Client: The target is a DUF1425 domain-containing protein from Betaproteobacteria. Its site is a set of strands and adjoining loops, faced by a 76-residue minibinder.

Target sequence: MKKYLSILLTTLALAACSSTPSMKDMTVRMGDTDSIQIIDMRSLMRNGVLTAQVTIQNDSKSNLVSYRFKWIGKNGMTVTDEEPWKPVTVGKGQSTVIMGIAPTPDATDFRFELNQYK

Starting binder: MSLKEELERLYTMDPKEAAYEAEIILNRVLGQGNVDEEEAELIYDHMIRLAEKNPESKYFRYYAELFIEIVQQQQQ

Predicted structure:
Amino acid sequence: MKKYLSILLTTLALAACSSTPSMKDMTVRMGDTDSIQIIDMRSLMRNGVLTAQVTIQNDSKSNLVSYRFKWIGKNGMTVTDEEPWKPVTVGKGQSTVIMGIAPTPDATDFRFELNQYK
Amino acid sequence: MSLKEELERLYTMDPKEAAYEAEIILNRVLGQGNVDEEEAELIYDHMIRLAEKNPESKYFRYYAELFIEIVQQQQQ
Repeated sequence: MKKYLSILLTTLALAACSSTPSMKDMTVRMGDTDSIQIIDMRSLMRNGVLTAQVTIQNDSKSNLVSYRFKWIGKNGMTVTDEEPWKPVTVGKGQSTVIMGIAPTPDATDFRFELNQYK
Repeated sequence: MSLKEELERLYTMDPKEAAYEAEIILNRVLGQGNVDEEEAELIYDHMIRLAEKNPESKYFRYYAELFIEIVQQQQQ
């Protein structure tokens, strides 16, 4: 008895699944923010409070940009009221760290939102 | 307005407004780079004093700690 016919079925898998979130998946962009690169995102629980650090780099002229954090709970839902937009200026070719602190211990993750004024 | 004057103005605000403005100030200072020891101490001391004045707020003490950690990392 030959059992080689089962080998023919391995060629039908076409789905690519990514289960790992990327910095793009953690970032929301509004307006023309193409010159602003997100080069690092990290978070750390500090005594039950989530802190976030986002490193951005400006590839263009000195830009005034607006940022805010969106704090996310265990179920993937927002756990705070929407933050107001906050200004930051990033020089041409410079990088900076933007820090944020979750206002509630319910936050376990974050999203970073960018908006560029014109 | 000087950094000292900006930080002192935070005491005239309610705690929620002061936390909002403090984040903007601290992130601006980090973005300028080259934070000297005098600036770092001034910021840390003001955040601690704001935390003592507003014990129900967790923002100011965590801002003090996180800011200094980032400044120290930038000096590596």

Consultant: Binder helices 2 and 4 cover that site, meeting around target Met99, with target Lys86 and Arg46 on the flanks. Every structure and outcome here is predicted rather than measured.

Client: Each mutant is judged against the best design so far, the incumbent. Does p.Glu65Asn improve binding, or is it a liability?

Consultant: It's a predicted liability. Binder Glu65, on helix 4, forms a salt bridge with target Arg46. With neutral asparagine no reliable pose emerges, which suggests the charge matters.

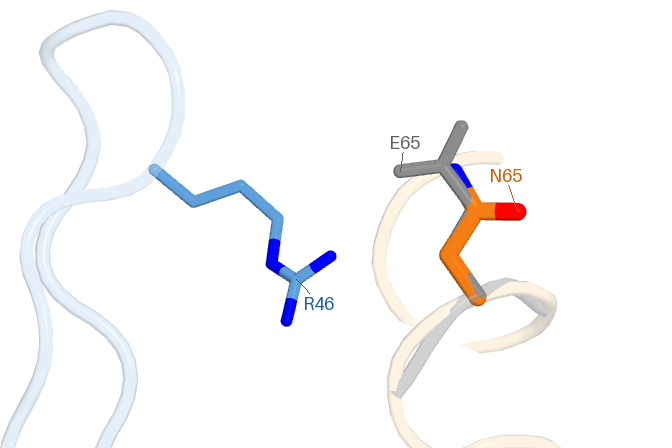
The p.Glu65Asn mutant overlaid on the earlier pose near target Arg46, with the old side chain gray, the new orange and target residues blue. Only one of the repeated predictions is pictured each time, with dashes for its possible hydrogen bonds; some don't hold up in repeat predictions, and the text doesn't count them.

Client: In which direction does p.Leu30Phe push binding?

Consultant: Sharply downward, by prediction. Binder Leu30, on helix 2, rests against target Met99, while the mutant cannot be placed with confidence. A rigid ring may be too bulky there.

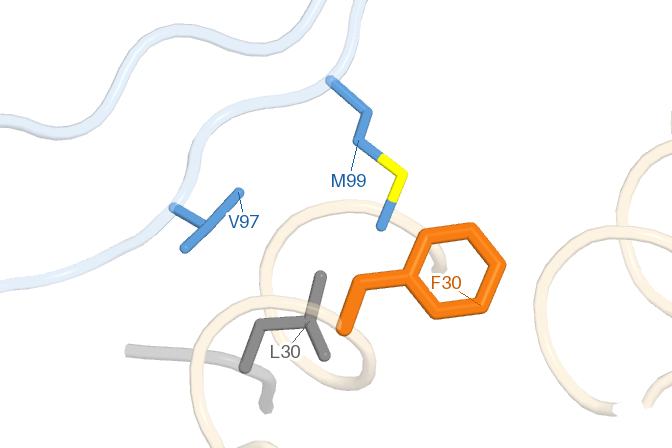
The p.Leu30Phe edit with target Val97 and Met99.

Client: Compare p.Glu23Asp with the incumbent: which binds more tightly?

Consultant: The incumbent, by a wide computed margin. Binder Glu23, on helix 2, hydrogen-bonds to target Tyr67 and lies along target Lys86, forming a salt bridge. Aspartate keeps the charge but leaves the docking uncertain, probably because it is one carbon shorter.

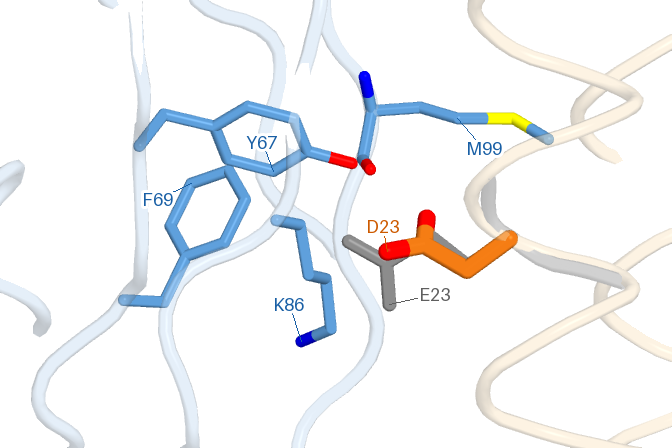
The p.Glu23Asp mutant on the earlier pose, with target Tyr67, Phe69, Lys86 and Met99.

Client: What is the expected affinity change for p.Gly31Ala?

Consultant: An increase is expected, so this becomes the incumbent. Binder residue 31, on helix 2, keeps its backbone hydrogen bond to target Thr96 and now nestles against it too. The methyl may fill a gap and steady the helix. Elsewhere, binder Tyr59 gains contact with target Ile101, while binder Tyr20 loses its hydrogen bond to the backbone of target Trp85.

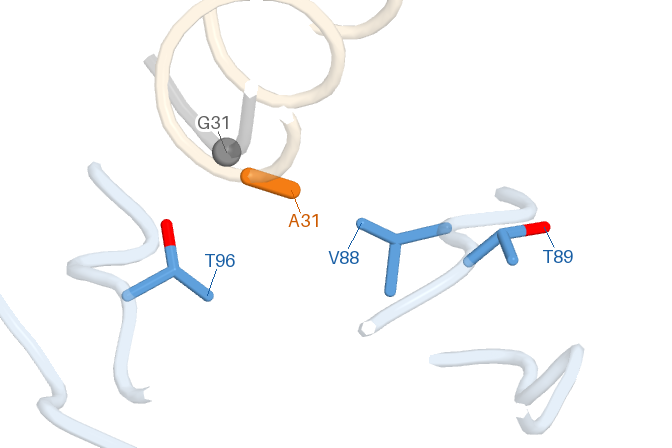
The p.Gly31Ala edit with target Val88, Thr89 and Thr96.

Client: Does p.Tyr62Ala help binding or hurt it?

Consultant: It helps greatly in the prediction and is carried forward. Binder Tyr62, on helix 4, lies against target Arg46, Val49 and Ile101 and hydrogen-bonds to that arginine's backbone. Alanine keeps only the Ile101 contact. Binder Lys58 now reaches target Val49, and binder Leu30 loses a backbone hydrogen bond to target Thr96. Perhaps removing the ring lets the helix settle better, but the contacts alone don't explain the gain.

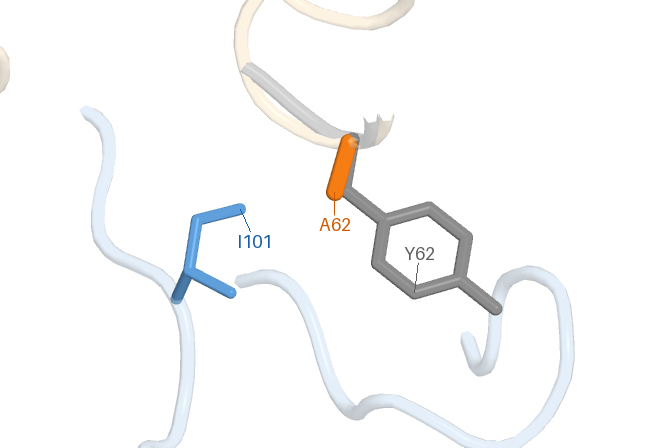
The p.Tyr62Ala edit beside target Ile101, with the old binder on the new pose.

Client: Which way does p.Glu65Asp move binding?

Consultant: Predicted binding stays put, and the edit is left out. In this incumbent, binder Glu65 only grazes target Asn47, and aspartate has no lasting contact. Unlike asparagine, it preserves the negative charge, which may be enough.

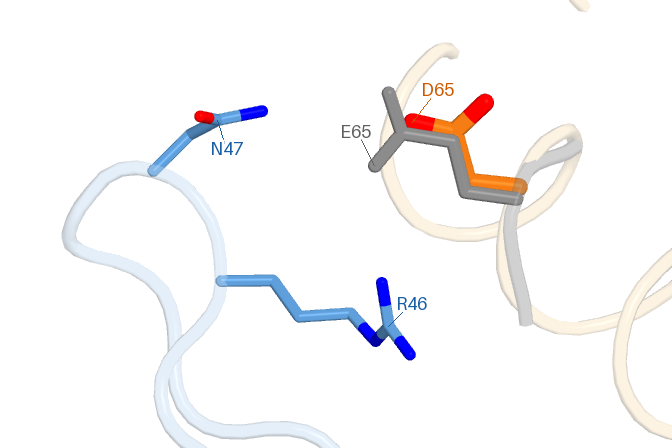
The p.Glu65Asp edit with target Arg46 and Asn47.

Client: Which binds more tightly, p.Glu41Leu or the incumbent?

Consultant: Neither; they look equivalent as modelled, so the incumbent stays. Binder position 41 is on helix 3, and neither glutamate nor hydrophobic leucine steadily touches the target.

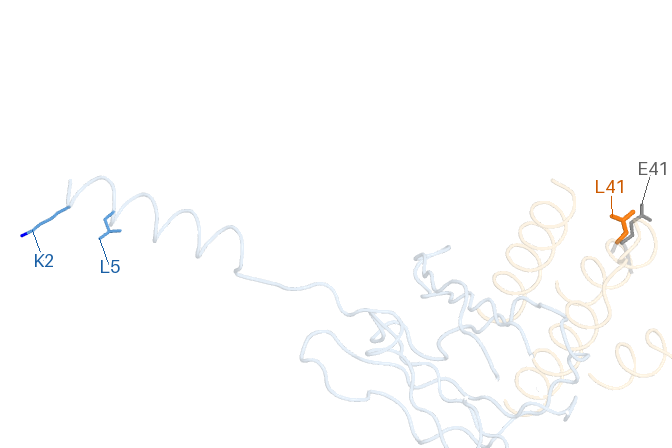
The p.Glu41Leu edit with target Lys2 and Leu5.

Client: What affinity change is expected for p.Glu41Met?

Consultant: None to speak of is predicted, and it isn't kept. Flexible methionine, like the glutamate it replaces, finds no consistent partner on the target.

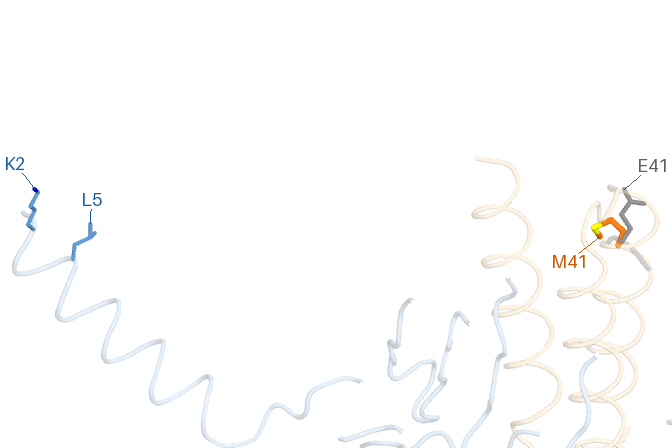
The p.Glu41Met edit with target Lys2 and Leu5.

Client: Is p.Glu23Gly an improvement or a liability?

Consultant: A severe predicted liability. Glycine removes the binder side chain that holds target Tyr67 and Lys86, and no dependable binding mode remains. It may also loosen helix 2.

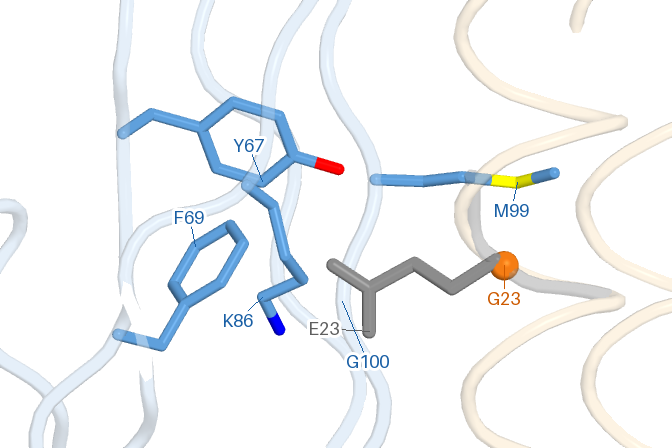
The p.Glu23Gly mutant on the earlier pose, with target Tyr67, Phe69, Lys86 and Met99.

Client: Where does p.Glu69Ala push binding?

Consultant: Nowhere, by prediction, so glutamate stays. Binder Glu69, on helix 4, forms a salt bridge with target Arg46, which alanine merely brushes. That bridge appears dispensable, perhaps because water competes for exposed charges.

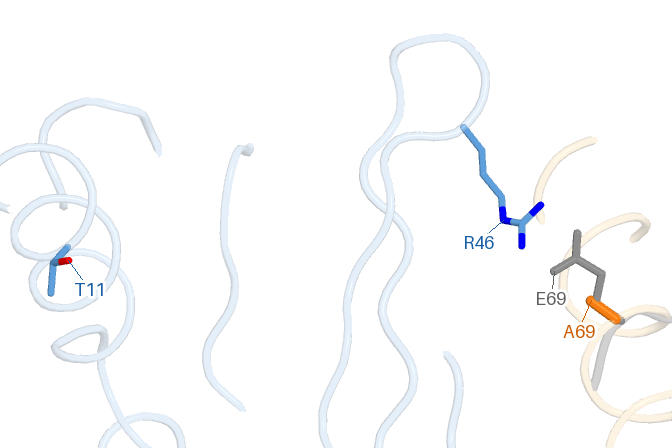
The p.Glu69Ala edit with target Thr11 and Arg46.

Client: Between p.Tyr59Glu and the incumbent, which binds more tightly?

Consultant: The mutant is predicted to, and it takes over. On binder helix 4, glutamate lies against target Ile101 and Pro103, just as tyrosine does. The other change is that binder Glu23 now sits near target Glu83, a like charge, so the contacts don't account for the gain.

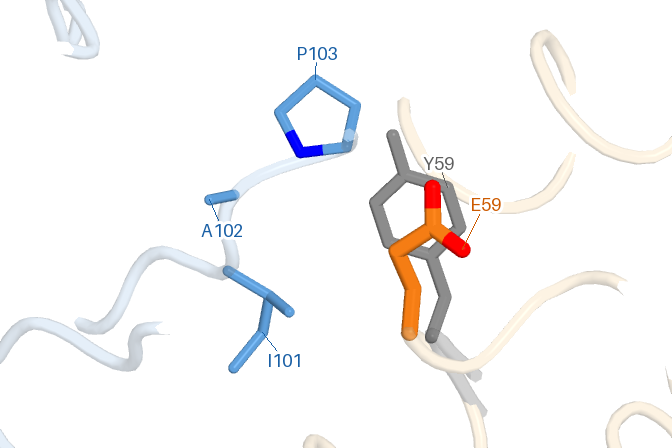
The p.Tyr59Glu edit with target Ile101, Ala102 and Pro103.

Client: How is affinity expected to change with p.Glu23Pro?

Consultant: A large decrease is computed. The binder shifts, and its residue 23 trades target Tyr67 and Lys86 for contact with target Pro103. Proline cannot supply glutamate's polar bonds and probably distorts the helix.

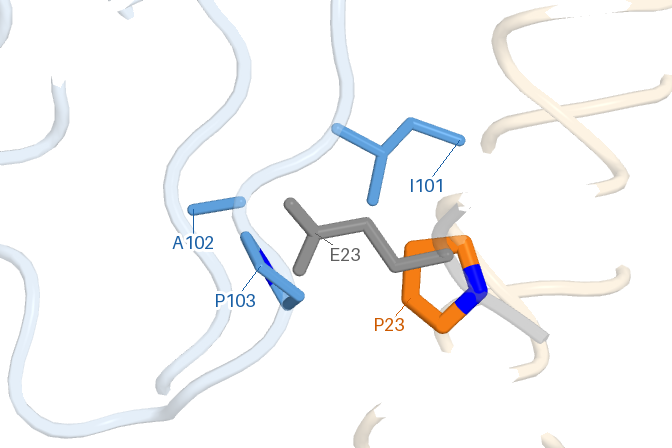
The p.Glu23Pro edit with target Ile101, Ala102 and Pro103, the old binder overlaid on the new pose.

Client: Does p.Ile24Val improve binding or weaken it?

Consultant: Neither; it's predicted to be neutral and isn't adopted. Binder Ile24, on helix 2, touches target Lys86 and Pro87. The smaller valine keeps only Lys86, suggesting the proline contact adds little.

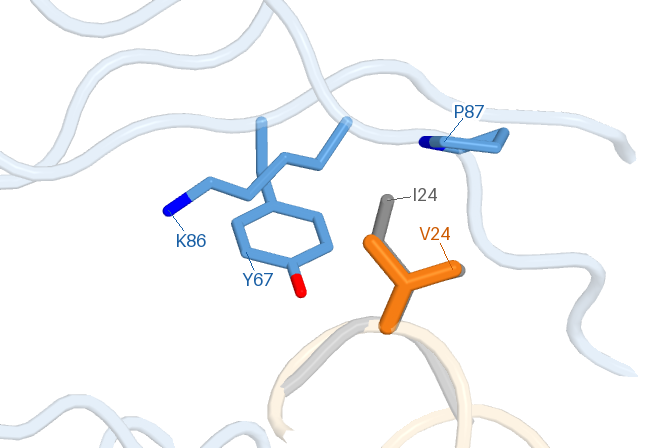
The p.Ile24Val edit with target Tyr67, Lys86 and Pro87.

Client: In which direction does p.Glu65Arg take binding?

Consultant: Steeply downward, as modelled. In the current incumbent, binder Glu65 pairs with target Arg46, whereas the mutant has no trustworthy pose. Repulsion between arginines is plausible, and a preference for negative charge also fits the asparagine and aspartate results.

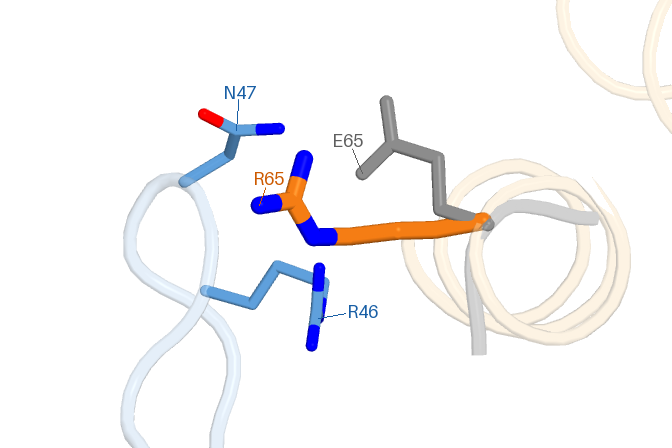
The p.Glu65Arg mutant on the earlier pose, with target Arg46 and Asn47.

Client: Set p.Ile43Val against the incumbent: which holds the target better?

Consultant: They are predicted to bind alike, so the incumbent stands. This trims a methyl from binder helix 3, where neither isoleucine nor valine maintains contact with the target.

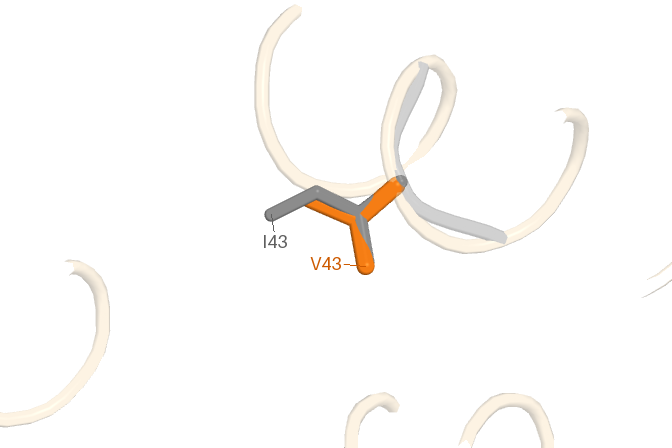
The p.Ile43Val edit, with the old binder on the new pose and no target residue near enough to draw.

Client: What is the expected affinity change for p.Phe67Leu?

Consultant: A large predicted drop. Binder Phe67, on helix 4, presses against target Met99, and with leucine the complex has no convincing arrangement. Aromatic rings pair well with methionine, and leucine may leave that space underfilled.

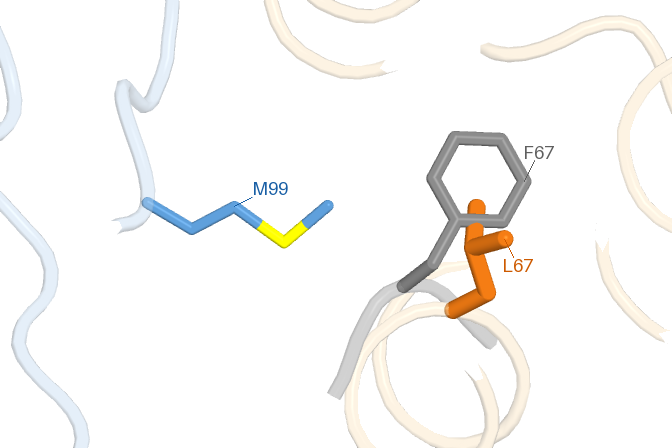
The p.Phe67Leu mutant on the earlier pose, with target Met99.

Client: Which design comes out best overall?

Consultant: The one carrying p.Gly31Ala + p.Tyr59Glu + p.Tyr62Ala. It is predicted to bind far better than the start, with a confidently modelled interface.

Final binder: MSLKEELERLYTMDPKEAAYEAEIILNRVLAQGNVDEEEAELIYDHMIRLAEKNPESKEFRAYAELFIEIVQQQQQ

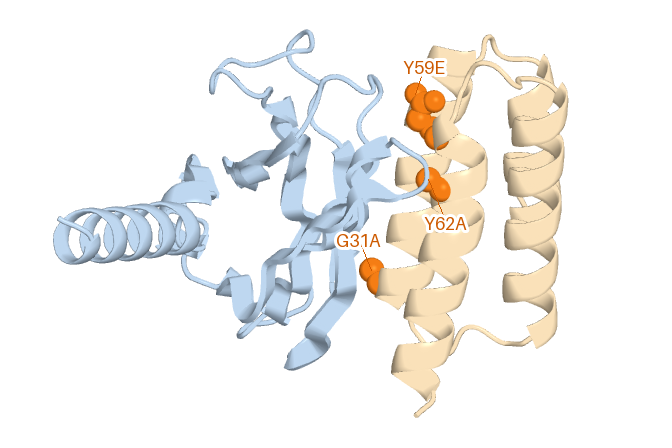
The final complex, target pale blue and binder pale orange, with side chains that differ from the start as orange spheres.

Client: So what does this target want from a binder?

Consultant: The predictions favor a fitted hydrophobic patch around target Met99, with leucine at binder position 30 and phenylalanine at 67. Binder Leu26, Tyr63, Leu66 and Ile70 complete that patch, and binder Asn27 hydrogen-bonds to target Tyr67 and the Met99 backbone, though no mutant tests these.

On the flanks, they favor glutamate at binder position 23, reaching target Tyr67 and Lys86, and an acidic residue at binder position 65, near target Arg46. They also prefer alanine at binder positions 31 and 62, against target Thr96 and Ile101 respectively, and glutamate over tyrosine at binder position 59. Binder positions 24, 41, 43 and 69 tolerate the edits tried.

The binder edits they disfavor are shortening Glu23 or replacing it with proline, neutralizing or reversing the charge at 65, putting a ring at 30 and removing the ring at 67.